User: My target is a BclA C-terminal domain-containing protein from Sporolactobacillaceae: MVDLAVTGTPIPLPLTAPILVTECVRISPTGGLIVQEAGDYLIQFTASVLVVSATGGLSVYADSRFLGNAGPLSALGLANFAQIVRLKEGDLIQVVAEGPIAAGVLGQGTLTVARLG

The starting design is a 76-residue minibinder: SQATFDLGLSARKRQRFNHLISDVGRLFFDPEYDGYSDKKKLRILRDILKKYEVKFSEKEIKQLVVNLREERAAQQ

Predicted starting complex, target first:
């Protein structure tokens, strides 16, 4: 399980294990996908969580650009994000746990980035 | 082109997490257990968390009971 206690520095989720890849993919060591080709993309993230309390959340970024969060976090439930967004070659798509999150665990989390067209 | 990534947890770790979520979900969201007192749910939740090696403090466990009960009430 991945611990979700965040009181200070945001923590990138370690989304490093490929499930499906249709071409060569560059991966950040801390998790996330590096876009290979500019275009319009569907970004989806889902996760199951058990969280004691949180006013923070799981946020989705393209490099430094905040796309949105998969919130609000429930004590027991699903975190979801879906957005169609234009991305550039080299953009790092990443999910980041941002505080405050008092305590929690996450054991299922899936990030999908799919080019439309 | 498409890429999908996950947390890279072993099948055993994923199964343990799924069982944790299932056990907590049953205790707080299955109508069969709506008659259990908060004290009884707290005891059982403590046992579930111990079984799956989730290390929350006693204060955190007590808060989790409150929040799960509130989520149950909001769904009804």
């Amino acid at each position: 399980m991945v611990d979700l206690a965040v009181t200070g520095t945001p923590i990138p989720l370690p989304l490093t294990a490929p499930i499906l890849v249709t071409e060569c993919v560059r991966i950040s060591p801390t998790g996330g996908l590096i876009v290979q080709e500019a275009g319009d993309y569907l970004i989806q993230f889902t996760a199951s969580v058990l969280v004691v309390s949180a006013t923070g959340g799981l946020s989705v970024y393209a490099d430094s650009r905040f796309l949105g969060n998969a919130g609000p976090l429930s004590a027991l439930g699903l975190a979801n994000f879906a957005q169609i967004v234009r991305l550039k070659e080299g953009d790092l798509i990443q999910v980041v746990a941002e505080g405050p999150i008092a305590a929690g665990v996450l054991g299922q989390g899936t990030l999908t980035v799919a080019r439309l067209g | 082109s498409q890429a999908t990534f996950d947390l890279g947890l072993s099948a055993r770790k994923r199964q343990r997490f799924n069982h944790l979520i299932s056990d907590v979900g049953r205790l707080f969201f299955d109508p069969e257990y709506d008659g259990y007192s908060d004290k009884k749910k707290l005891r059982i939740l403590r046992d579930i968390l111990k079984k799956y090696e989730v290390k929350f403090s006693e204060k955190e466990i007590k808060q989790l009971v409150v929040n799960l009960r509130e989520e149950r009430a909001a769904q009804q």

How does it sit?

Expert: Its first strand pairs with target strands, placing binder F5 and L7 against hydrophobic residues. Helices 1 and 3 and binder F56 cover the surface around target L50, V52 and L76. All structures and outcomes here are computed, not measured.

User: Call the running best the template. Binder L9 touches target G107, V54 touches M1, and L68 touches A75 and L76. Any binding penalty from L9N, V54A and L68G?

Expert: Yes, a large predicted penalty. All three replacements only graze the target, and binder L20 loses its contacts too. Lost hydrophobic packing is the likely cause.

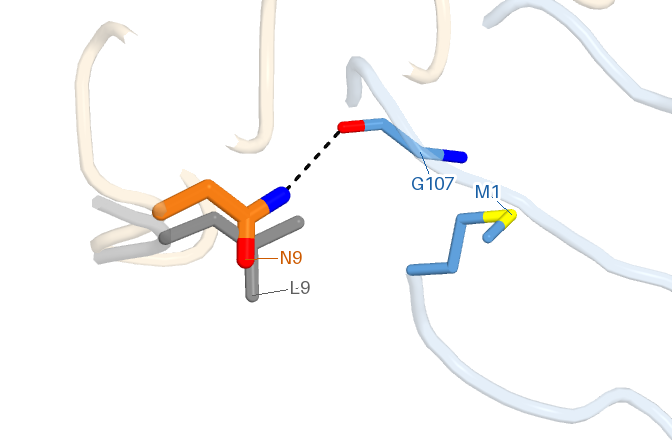
L9N beside target M1 and G107, with the old side chain gray, the new orange and target residues blue. Only one of the repeated predictions is pictured each time, with dashes for its possible hydrogen bonds; some don't hold up in repeat predictions, and the text doesn't count them.

User: Binder E60 meets target V52 and A103, and L68 meets A75 and L76. How do E60L and L68F affect recognition?

Expert: Predicted recognition suffers. F68 keeps its partners, but L60 shifts to target A102 and binder N67 loses its hydrogen bond, suggesting helix 3 sits less well.

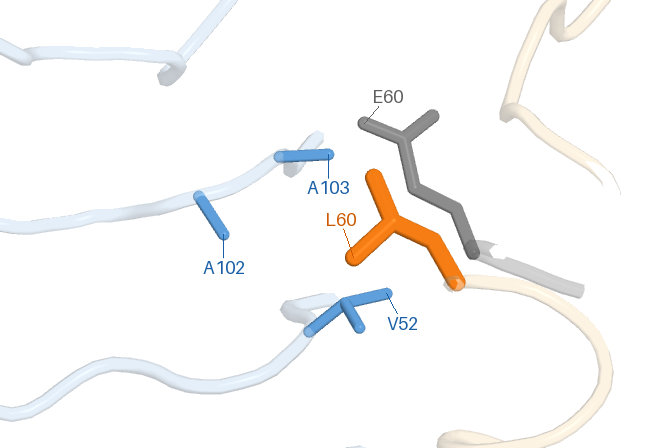
E60L with target V52, A102 and A103.

User: Binder Q2 contacts target L20, T22 and A114, while K13 has no lasting partner. Do Q2N and K13E help or harm?

Expert: They help predicted binding, and this becomes the template. N2 keeps the bonds to target T22 and adds one to R115's backbone, perhaps securing the strand. E13 only brushes target M1, though neither mutation is tested alone.

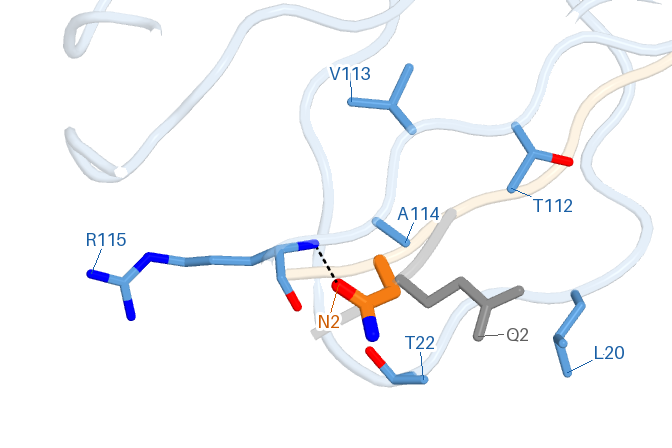
Q2N with target L20, T22, A114 and R115.

User: Binder F5 fills the pocket of target L15, I27 and L33, and F17 spans target M1, S48 and V105 through Q108. Where does F5M with F17I land?

Expert: Far below the template in predicted binding. M5 still occupies the pocket, but I17 reaches only target M1 and G107, so losing that broad ring may be the greater cost.

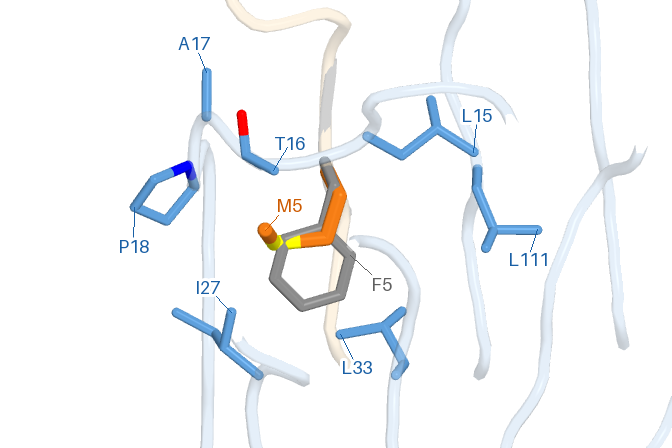
F5M with target L15, I27 and L33.

User: Binder A3 pairs with target V113, D6 pairs with T16 and A17, and L7 nestles by P14 and L106. Do A3L, D6W and L7H raise, lower or preserve binding?

Expert: They sharply lower modelled binding. L3 takes the pocket binder F5 held, W6 moves to target Q108, and H7 retains only V2. The strand apparently slips out of register.

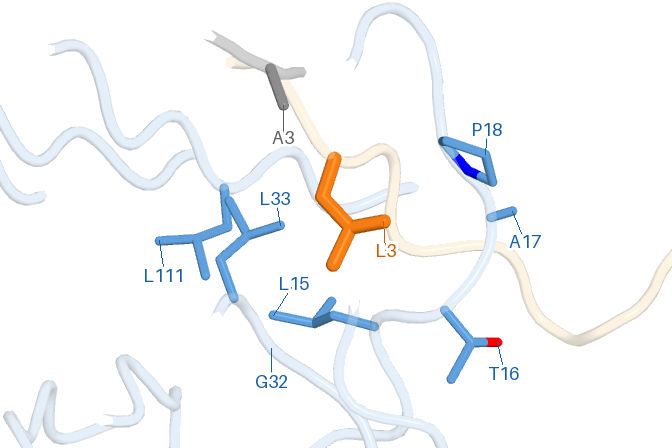
A3L with target L15, L33 and L111, the old binder overlaid on the new pose.

User: Binder F5 occupies its pocket, F56 covers target V52, A103 and G104, and L64 touches L50 and V52. With F5L, F56K and L64F, is binding more or less avid?

Expert: Much less avid, by prediction. L5 stays in the pocket, F64 adds contacts, and K56 forms a salt bridge with target D3. These probably cannot replace the aromatic packing of F56.

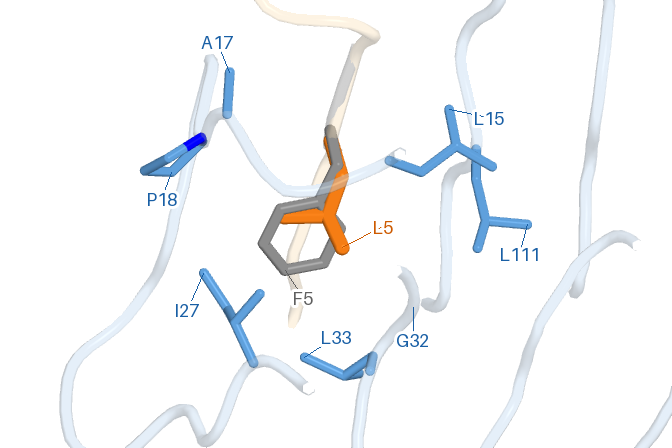
F5L with target L15, I27 and L33.

User: Binder I21 touches target L76, and N67 bonds to V52's backbone. Any penalty from I21F and N67D?

Expert: None; it's a predicted bonus, and both enter the template. F21 reaches target S48, L76 and G77, while D67 bonds to the backbone of target S53. The larger ring plausibly covers this surface better, though either mutation could contribute.

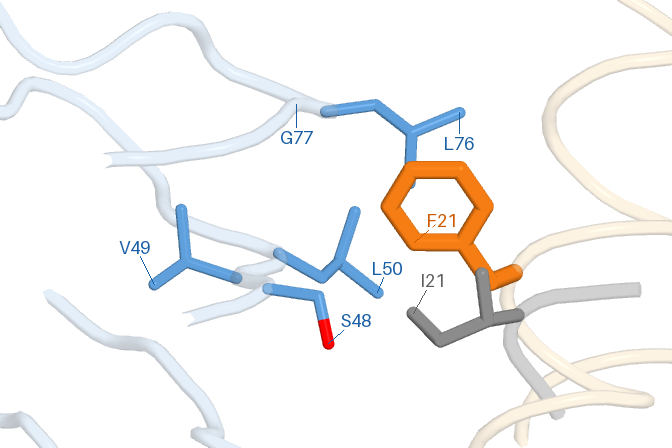
I21F with target S48, L76 and G77.

User: Binder F21 now covers that patch, and R16 rests on target M1. What do R16N and F21N do to recognition?

Expert: Predicted recognition suffers badly. N16 scarcely reaches target M1, and N21 only skims L76. Asparagine seems too short and polar for these hydrophobic partners.

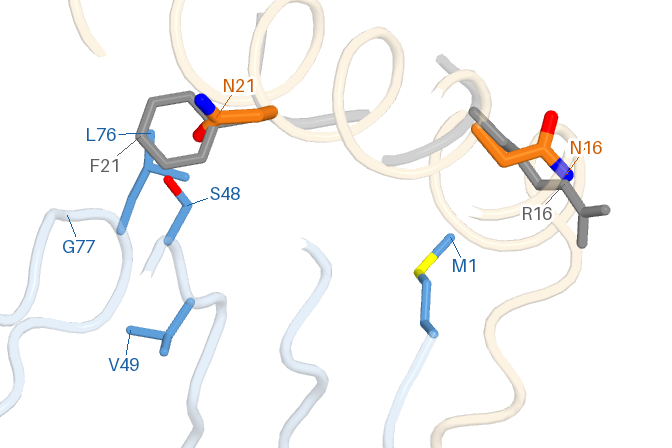
F21N and R16N with target M1, S48 and L76.

User: Binder L7 lies against target P14, L106 and G109, and L64 against L50 and V52. Do L7M and L64K help or harm?

Expert: They greatly harm predicted binding. M7 keeps most contacts. K64 adds bonds to the backbone of target V51 and A75, but placing a charge on this hydrophobic patch is probably costly.

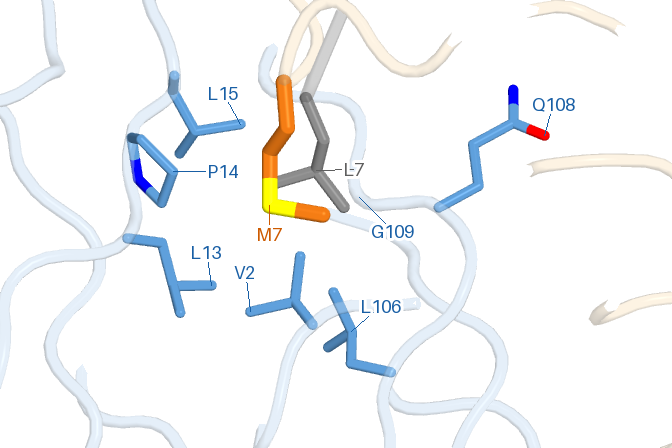
L7M with target P14, L106 and G109.

User: Binder A3 pairs with target V113, D6 pairs with T16 and A17, and R14 grazes G107. Where do A3Q, D6Y and R14G land?

Expert: Below the template, as modelled. Q3 loses its pairing, Y6 pairs with target I19 instead, and G14 brushes Q108. Binder N2 also loses its bonds, suggesting a displaced strand.

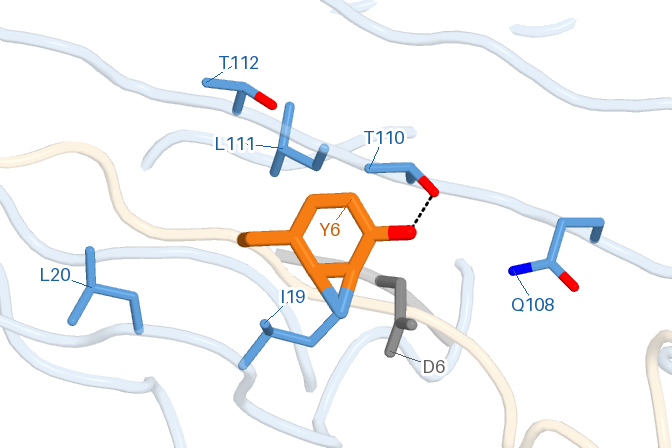
D6Y with target I19 and T110, the old binder overlaid on the new pose.

User: Binder G25 skims target L76, F56 covers L50, V52, A103 and G104, and E71 meets S74 and A75. Do G25S, F56S and E71K raise, lower or preserve binding?

Expert: They lower predicted binding substantially. S25 still skims target L76, and K71 bonds to S74 and L76, but S56 holds nothing. The missing ring again looks responsible.

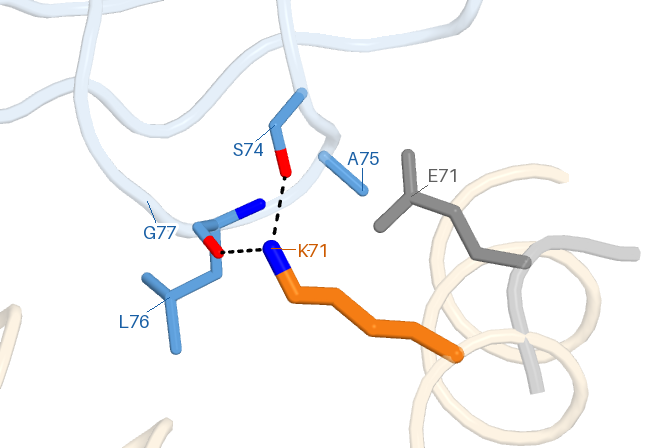
E71K with target S74, A75 and L76.

User: Binder A3 contacts target V25 and V113, and R16 contacts M1. Is binding more or less avid with A3I and R16D?

Expert: Less avid, by prediction. I3 adds target L33, but D16 hardly reaches M1 and binder N2 loses hydrogen bonds. Those losses may outweigh the extra packing.

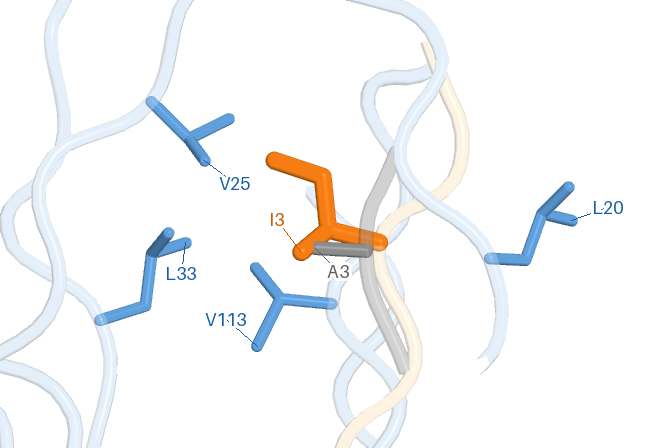
A3I with target V25, L33 and V113.

User: Binder D6 pairs with target T16 and A17, and F56 covers the V52 patch. Any penalty from D6L and F56Q?

Expert: Yes, a heavy predicted one. L6 loses the pairing and rests on target T110, while Q56 merely grazes its patch. Two anchors appear to weaken together.

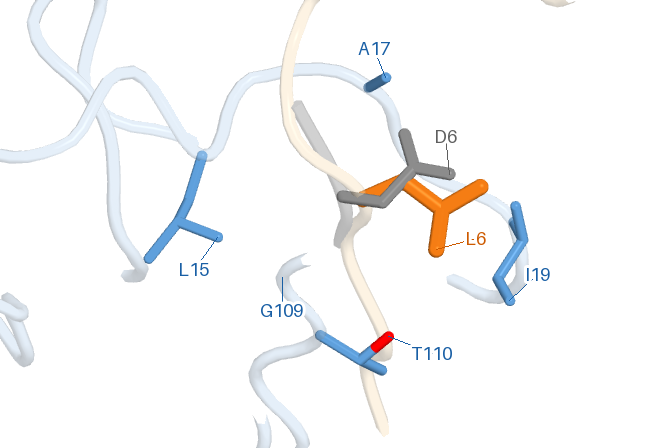
D6L with target A17, I19 and T110.

User: Binder L20 touches target M1 and L50, while E71 touches S74 and bonds to A75's backbone. How do L20I and E71L affect recognition?

Expert: Modelled recognition suffers. I20 keeps only target M1, and L71 only S74. Leucine's side chain cannot hydrogen-bond, which may explain part of the drop.

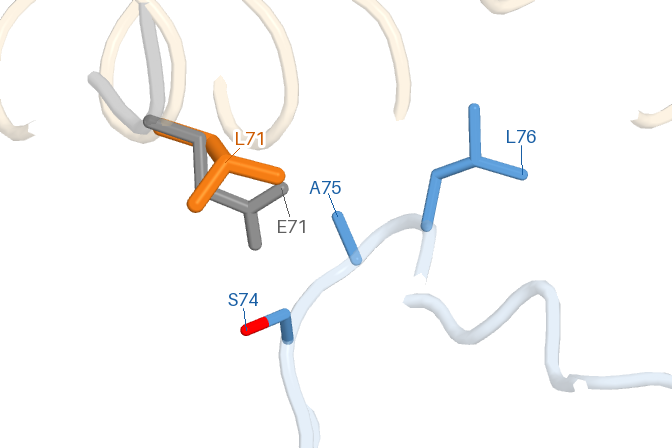
E71L with target S74, A75 and L76.

User: Binder F5 sits in the target's L15 pocket, E60 touches target A103, and E71 meets S74 and A75. Do F5V, E60M and E71Q help or harm?

Expert: They help predicted binding, and all join the template. V5 keeps much of the pocket, M60 spans target V52, A102 and A103, and Q71 bonds to the backbone of A75 and L76. Helix 3 may fit better, but this round cannot apportion credit.

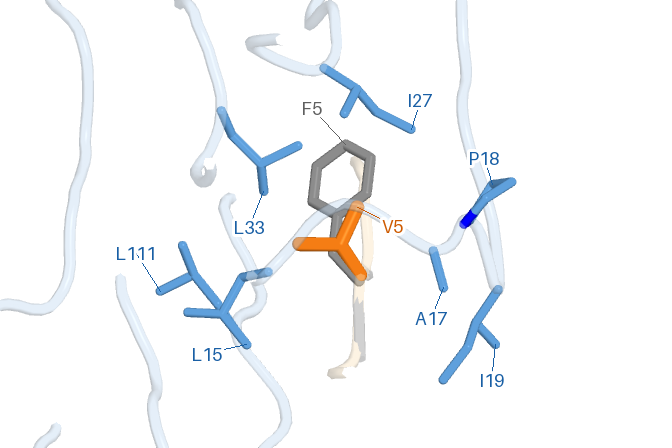
F5V with target L15, I27, L33 and L111.

User: Binder D6 pairs with target T16 and A17, and D67 bonds to S53. Where does D6R with D67S land?

Expert: On par in predicted binding, so the template stays. R6 preserves the backbone pairing, which may matter more than charge. S67 loses its bond and grazes target A75.

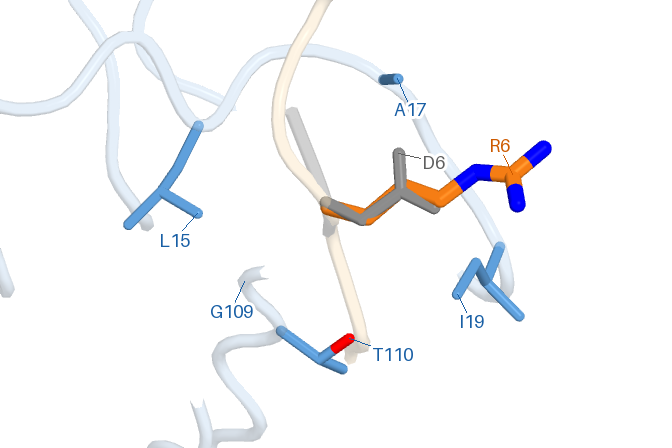
D6R with target A17 and I19.

User: Binder L7 lies by target P14 and L106, M60 spans V52, A102 and A103, and Q63 touches V52. Do L7F, M60T and Q63M raise, lower or preserve binding?

Expert: They roughly preserve predicted binding, leaving the template unchanged. F7 adds target L13, while T60 and M63 touch only V52. Gains and losses may cancel.

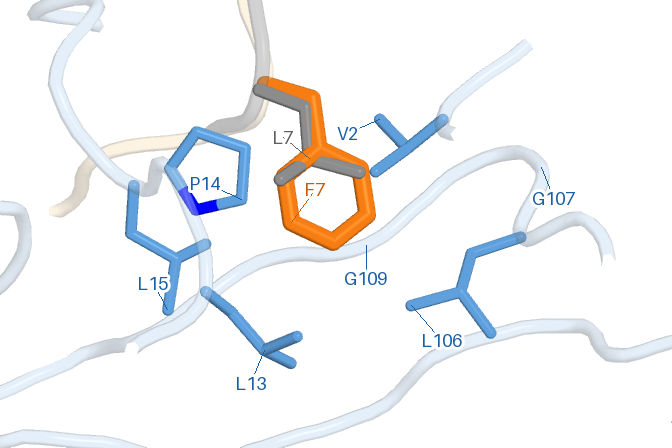
L7F with target L13, P14 and L106.

User: Which design is best overall, and what does this target want?

Expert: The best carries Q2N, F5V, K13E, I21F, E60M, N67D and E71Q. Its predicted binding is far better than the start's, with a confidently modelled interface: SNATVDLGLSARERQRFNHLFSDVGRLFFDPEYDGYSDKKKLRILRDILKKYEVKFSEKMIKQLVVDLREQRAAQQ

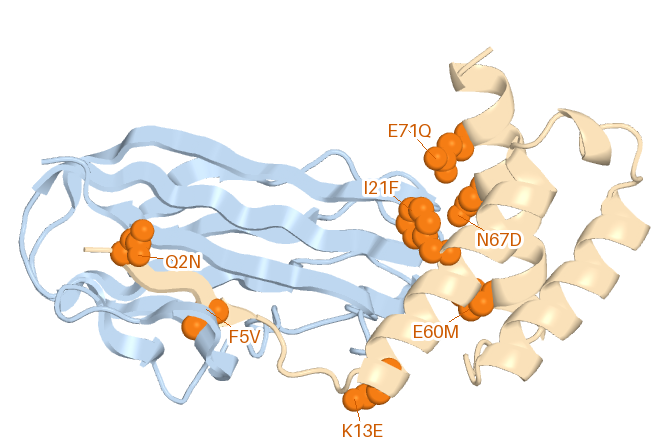
The final complex, with the target pale blue, the binder pale orange and changed side chains as orange spheres.

Because mutations come in groups, single-position preferences are inferences. The predictions favor a binder strand paired in register from positions 2 through 6, with small A3 and hydrophobic residues at 5 and 7; valine suffices at 5. They favor aromatic rings at binder 17, 21 and 56, supported by hydrophobic L20, M60 and L64, and a side chain such as Q71 that bonds to the target backbone. They disfavor shifting the strand, replacing those rings with smaller or polar residues, shortening binder R16, and putting a charge at binder 64.